Researcher: A phenylalanine at the end of a helix marks one face of our target, an acetyltransferase family protein from Kurthia. What would a nanobody need in order to sit there?

The target sequence is: MIRLFQEKDRQSLQQLFLEVRTKHFFWEDGASFELQDFDLQTQDEIILVAEDEKGILQGFLAIYEPDQFIHHLFIANDAQGKGIGKQLIDEAVKRFGTPLTLKCVSKNTAALQFYLKNNFYTVEEVDANPPYHLMRLE

The starting nanobody is: QVQLQESGGGLVQAGGSLRLSCAVSGIIDIFRTRYWYRQAPGKQRELVAIITSRGTAFYADSAKGRFTISRDNTKNTVYLQMDNLKPEDTAVYYCNARRKKQQYWGQGTQVTVSS

Modelled complex:
Amino acid sequence: MIRLFQEKDRQSLQQLFLEVRTKHFFWEDGASFELQDFDLQTQDEIILVAEDEKGILQGFLAIYEPDQFIHHLFIANDAQGKGIGKQLIDEAVKRFGTPLTLKCVSKNTAALQFYLKNNFYTVEEVDANPPYHLMRLE
Amino acid sequence: QVQLQESGGGLVQAGGSLRLSCAVSGIIDIFRTRYWYRQAPGKQRELVAIITSRGTAFYADSAKGRFTISRDNTKNTVYLQMDNLKPEDTAVYYCNARRKKQQYWGQGTQVTVSS
Repeated sequence: MIRLFQEKDRQSLQQLFLEVRTKHFFWEDGASFELQDFDLQTQDEIILVAEDEKGILQGFLAIYEPDQFIHHLFIANDAQGKGIGKQLIDEAVKRFGTPLTLKCVSKNTAALQFYLKNNFYTVEEVDANPPYHLMRLE
Repeated sequence: QVQLQESGGGLVQAGGSLRLSCAVSGIIDIFRTRYWYRQAPGKQRELVAIITSRGTAFYADSAKGRFTISRDNTKNTVYLQMDNLKPEDTAVYYCNARRKKQQYWGQGTQVTVSS
């Protein structure tokens, strides 16, 4: 089920955000990740939450609605491969419309393949630190 | 300086209606997303409704079908129409706006629903 974020979700999403980045973000120093990063990085964003039938949080999508910009799409480590990322994107399209844009770190090849499979395309490869693809869904 | 001011709270019988208003003053983009939250004594603050910059509304499950969020950009004001009120809706209601990774809160308006 996809629903709006509530404050009761905060601790679980803080943990999810930390754990997923720690396991998969090899291009960053994982020792610097903190639980409050979730709060700081989503302050002005609308958050959609995926939960299973037992109420266990499976992932979230954070969007900066004025720019139609998906800032975060994170799936819990034990919930990957179940189509939850696509469900979150589909719900974001339903609620906010298109176009939707995002930045995907170039080294995150699994995420790039996921976004391409879900009809995002690369608008521009940006030479930043770290380098990233600006991607768009029409 | 951004300032938010809620109004329209009060005491109402169960089944009744109230309309809350949130006026915003200061330097804030009138096209920003606006939020209504509530907090009952001893409980965490709970999201009630969102209205986007384009006027699209989203509701928490507790509010669906009973509450309506709307906005009047000419007055830089957001409203929460609350119908069929229940005692469990008793709370302080806060409006919220966000800009440049900061959140702005009003002082709140008390809604009390008697049985």

Modeller: The structures and binding effects here are all computed, not measured, and may be mistaken. Numbering runs sequentially along each chain, with no antibody scheme. Each design is compared with the parent, the best design so far.

Researcher: What does T56R+R99V do?

Modeller: It ranks far higher and becomes the parent. The starting nanobody has no reliable placement, but now R56 in CDR2 lies against target F96 and hydrogen-bonds to its backbone, while V99 in CDR3 grazes target D44. Arginine's long stem and polar tip plausibly suit a helix end, though either replacement could drive the gain.

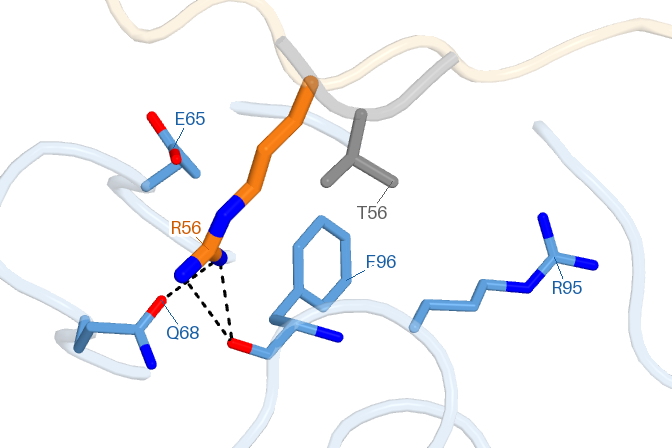
T56R is shown with target E65, Q68, R95 and F96, with the old side chain gray, the new one orange and target residues blue. Throughout, dashed lines are the polar contacts of just the one model drawn; the text goes by what most predictions agree on, which may be fewer bonds.

Researcher: And Y35S+F58Y+Y59S+K101N?

Modeller: The predicted effect is strongly negative, so the parent stays. In the parent, F58 in CDR2 rests on target R95 and F96, while Y35 in CDR1, Y59 in CDR2 and K101 in CDR3 brush target E45, L4 and Q43, respectively. The new design cannot be placed confidently, and no single replacement can be blamed.

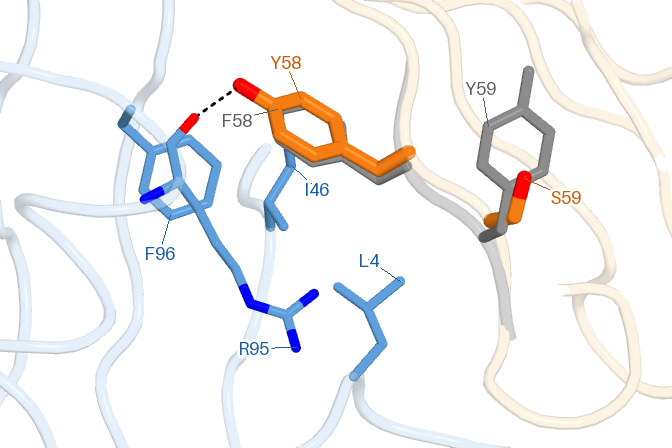
F58Y+Y59S is shown with target L4, I46, R95 and F96.

Researcher: What about F58L?

Modeller: This design ranks much higher and is carried forward. Leucine keeps the contacts with target R95 and F96 and adds L4 and I46. Its branched side chain seems to fit this largely hydrophobic patch better than a flat ring. The backbone of binder R54 also gains a hydrogen bond to target E65.

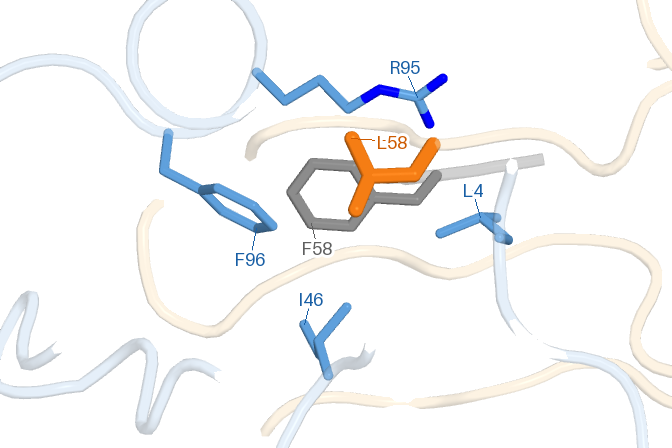
F58L is shown with target L4, I46, R95 and F96.

Researcher: How does Q102T fare?

Modeller: The ranking is about level, and the replacement is not kept. Neither side chain at this CDR3 position makes a lasting contact with the target, which probably explains the indifference.

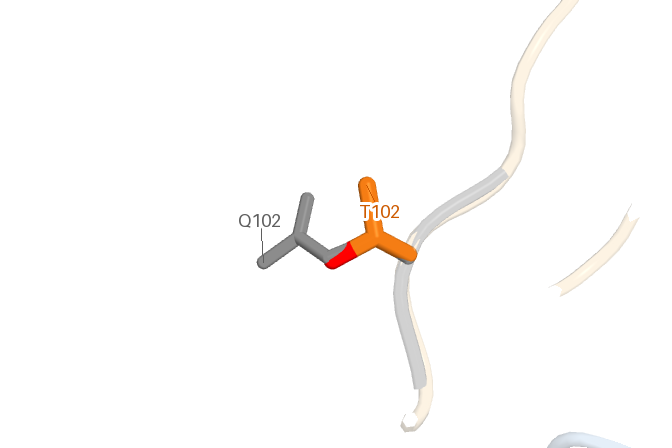
Q102T is shown with no target residue near enough to draw.

Researcher: What happens with I50D+R56L?

Modeller: It ranks far lower and is dropped. Both positions are in CDR2, where the parent's I50 sits against target L4 and I46, and R56 holds target F96. The design loses any dependable placement. Burying aspartate against hydrocarbon is probably costly, and leucine's side chain cannot make arginine's hydrogen bond, but the two effects cannot be separated.

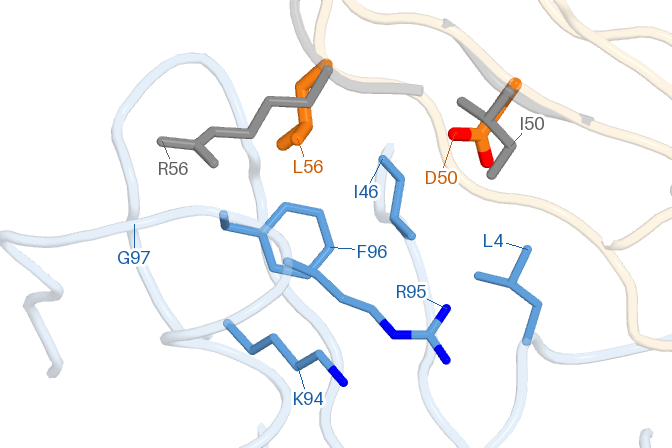
I50D+R56L is overlaid on the parent's pose, with target L4, I46, K94, R95, F96 and G97.

Researcher: And T33A, in CDR1?

Modeller: The predicted effect is roughly neutral, so the parent keeps threonine. T33 only skims target E65, and alanine has no persistent contact. Neighbouring binder R32 gains a hydrogen bond to target Y64, without a clear benefit in rank.

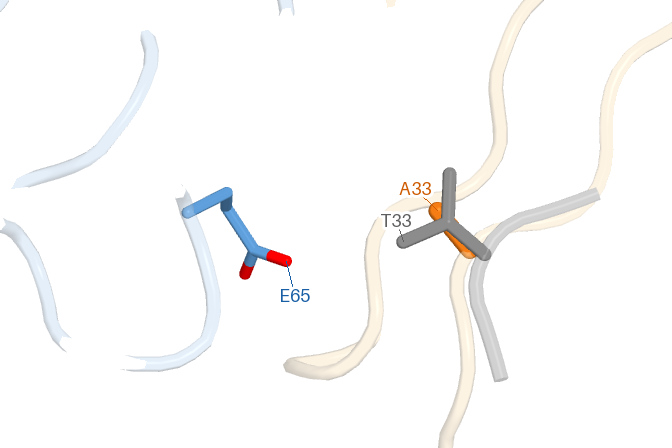
T33A is shown with target E65.

Researcher: What does T33Y+T52V give?

Modeller: A much lower rank, leaving the parent unchanged. Tyrosine lies against target D44, I46, E65 and P66 and hydrogen-bonds to the backbones of D44 and E65. However, valine at 52 in CDR2 loses threonine's hydrogen bond to E65, though it touches both E65 and I46, and binder I50 loses its contact with I46. The bulky ring may disturb how CDR2 sits, so added contacts need not mean a better fit.

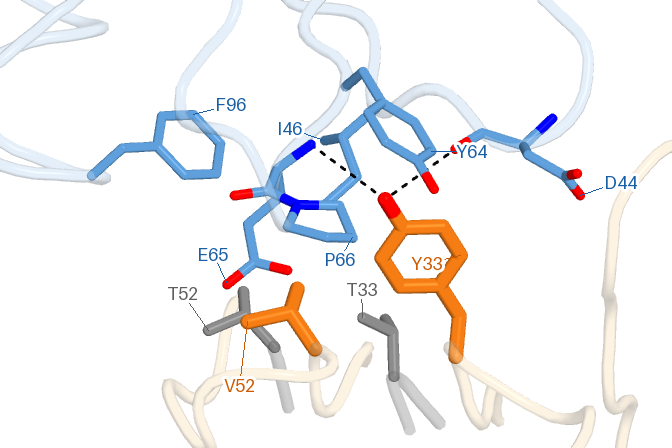
T33Y+T52V is shown with target D44, I46, Y64, E65, P66 and F96.

Researcher: How about I50F+K101I?

Modeller: Its predicted effect is large and negative, and neither replacement stays. In the parent, I50 meets target L4 and I46, while K101 leans on target Q43 and makes a backbone hydrogen bond to D44. No convincing pose remains. Phenylalanine may be too bulky for that patch, although the CDR3 replacement could also be responsible.

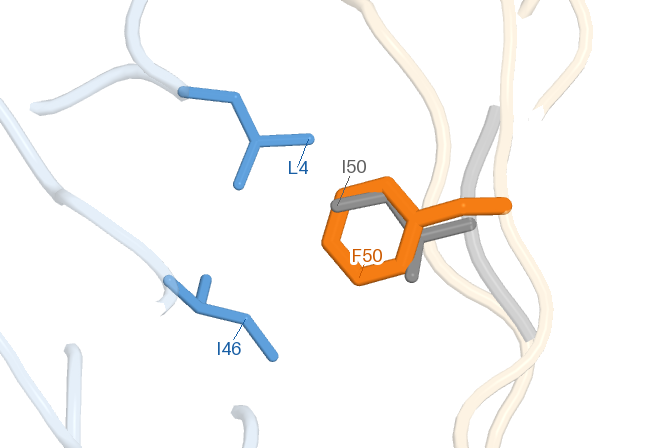
I50F is shown with target L4 and I46.

Researcher: What comes of D29L+T33A+K101G+Q102T?

Modeller: It ranks higher, and all four pass into the new parent. In CDR1, position 29 has no stable contact before or after, and A33 lightly touches target I46 and E65. In CDR3, G101 gives up target Q43 but keeps the backbone hydrogen bond to D44, which T102 now brushes.

Elsewhere, binder R32 bonds to target Y64, binder T52 reaches target F96, and binder R98 settles against target D44. Hydrogen bonds to target E65 from T52 and the R54 backbone are lost. Smaller side chains may let the loops settle differently, but no one replacement can take the credit.

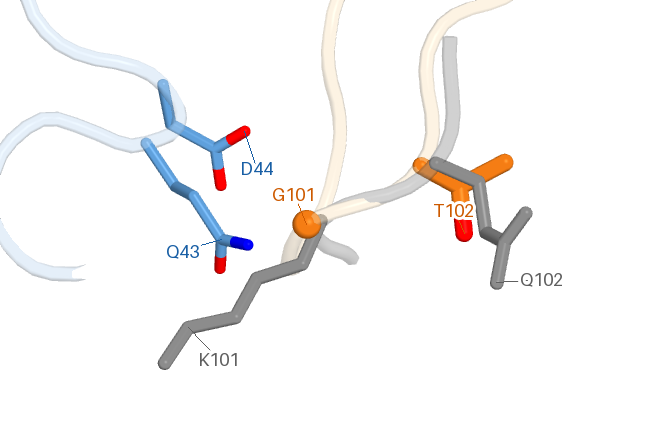
K101G+Q102T is shown with target Q43 and D44.

Researcher: What is the effect of K100E?

Modeller: Essentially none is predicted, and lysine stays. With either residue, this CDR3 position hydrogen-bonds to target D44 through its backbone. That may be why even a charge reversal is tolerated beside an acidic residue.

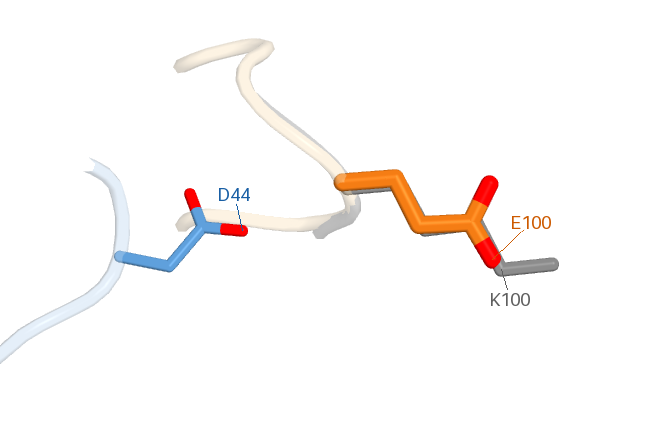
K100E is shown with target D44.

Researcher: And R56W?

Modeller: That design ranks lower and is set aside. The parent's arginine lies along target F96, whereas tryptophan finds no consistent partner. A flexible chain apparently follows this surface better than a rigid double ring, even with an aromatic residue opposite.

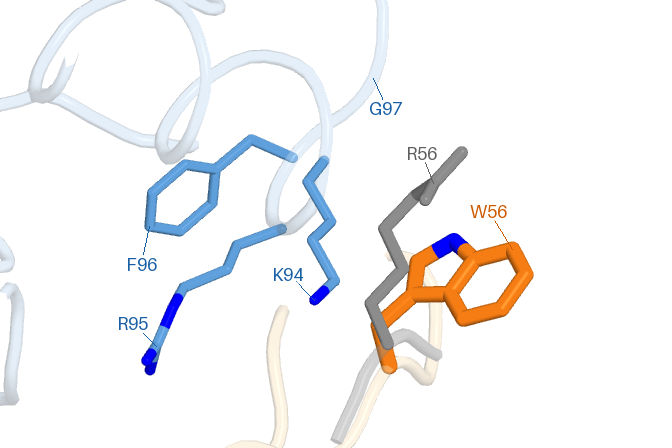
R56W is shown with target K94, R95, F96 and G97.

Researcher: Where does Y35K+I50V+R54N+L58F rank?

Modeller: Far lower, so the parent stands. There, Y35 grazes target E45 and I46, and I50 and L58 together cover target L4, I46, R95 and F96. R54 in CDR2 forms a salt bridge with target E65. The design has no trustworthy pose, perhaps because hydrophobic fit and charge pairing are disturbed together.

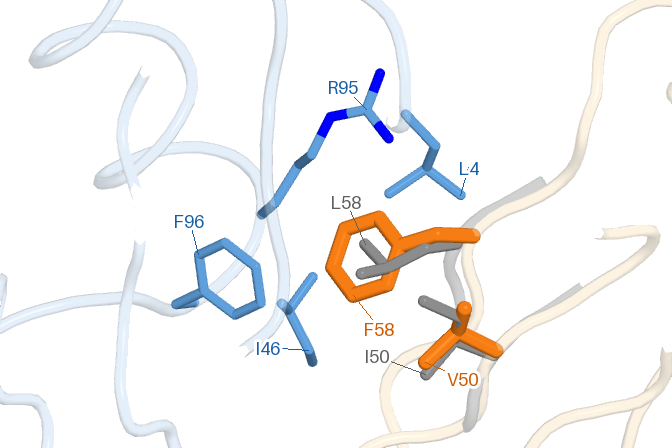
I50V+L58F is shown with target L4, I46, R95 and F96.

Researcher: What about R54I by itself?

Modeller: The predicted effect is sharply negative, and arginine is retained. Besides its salt bridge, R54 hydrogen-bonds to the backbones of target E65 and P66 and rests against Q68. Isoleucine manages only a glancing contact with E65, presumably because it lacks the reach, charge and side-chain hydrogen-bond donors.

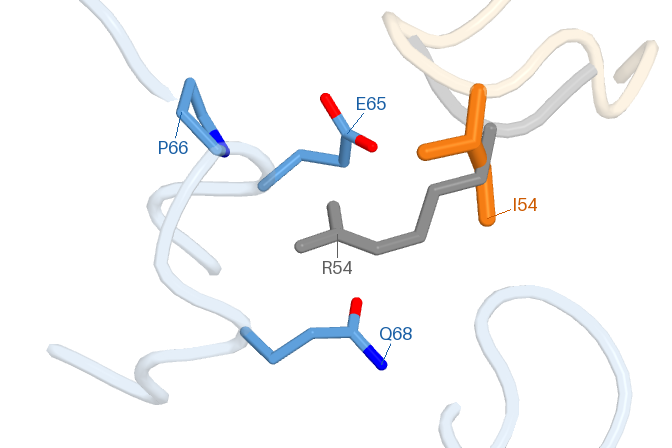
R54I is shown with target E65, P66 and Q68.

Researcher: How does the reversion A33T fare?

Modeller: It ranks lower, so alanine stays. Both residues only skim target I46 and E65, so their own contacts do not explain it. With threonine, binder T52 and R54 gain contacts with target E65, while binder R32 loses target Y64 and T52 loses target F96. Since T33A is neutral in the earlier parent, alanine's advantage seems to depend on the replacements that accompany it.

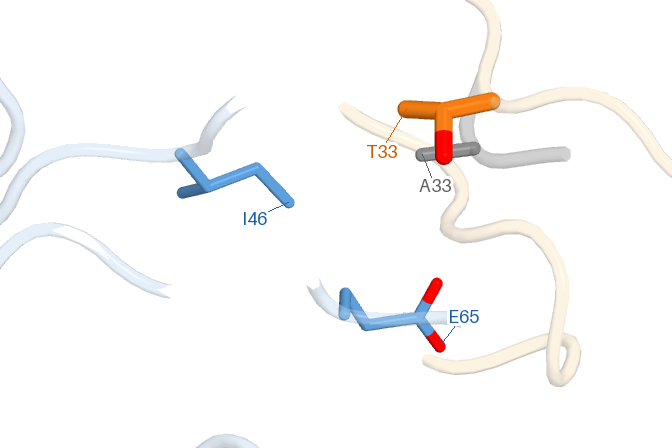
A33T is shown with target I46 and E65.

Researcher: And L58Y?

Modeller: It ranks much lower and is not adopted. Like leucine, tyrosine contacts target L4, R95 and F96. It adds a hydrogen bond to the R95 backbone, and binder R56 gains one to the backbone of target K94. These contacts do not account for the drop, but phenylalanine also ranks below leucine, suggesting that rings fit poorly here.

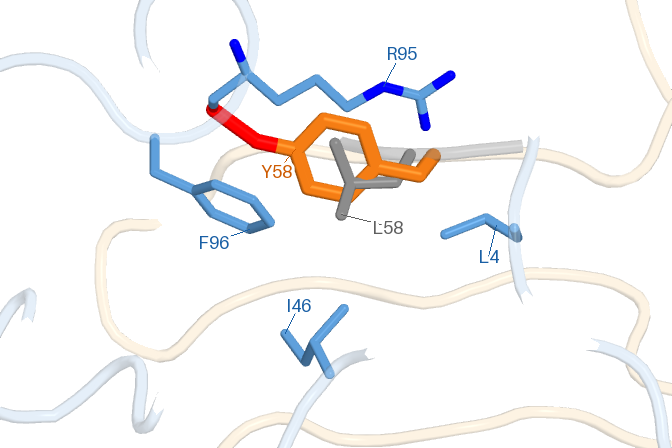
L58Y is shown with target L4, I46, R95 and F96.

Researcher: Which design is best overall?

Modeller: The one carrying D29L+T33A+T56R+F58L+R99V+K101G+Q102T. It ranks far higher than the start, and its interface is predicted with confidence.

Its sequence is: QVQLQESGGGLVQAGGSLRLSCAVSGIILIFRARYWYRQAPGKQRELVAIITSRGRALYADSAKGRFTISRDNTKNTVYLQMDNLKPEDTAVYYCNARVKGTQYWGQGTQVTVSS

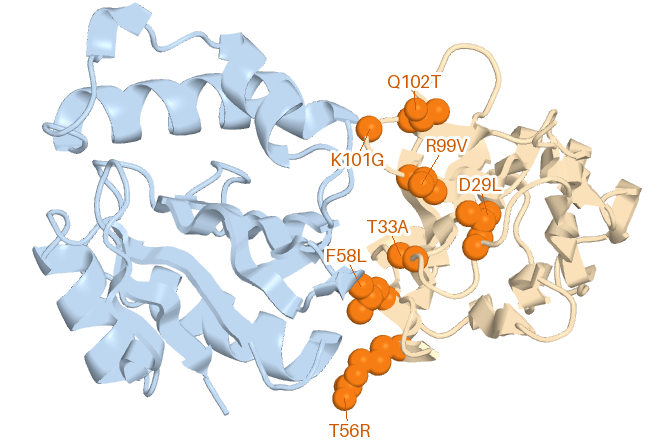
The whole final complex is shown with the target pale blue, the binder pale orange and side chains that differ from the start as orange spheres.

Researcher: So what does this target want from a binder?

Modeller: The predictions favor an interface led by CDR2. Branched hydrophobic side chains at binder 50 and 58 cover target L4, I46, R95 and F96, with the clearest evidence for leucine at 58. Arginine at 54 pairs with target E65 and the nearby backbone, and arginine at 56 lies on target F96. Binder T52 and S53 add contacts with E65.

Around that core, they favor alanine at 33 in the final setting, with binder R32 reaching target Y64. CDR3 meets target D44 largely through the backbone at 100 and 101, and position 100 accepts either charge.

They argue against aromatic rings at 58, tryptophan at 56 and isoleucine at 54. Replacing I50, or putting a bulky residue at 33, also looks risky, though those appear only alongside other replacements.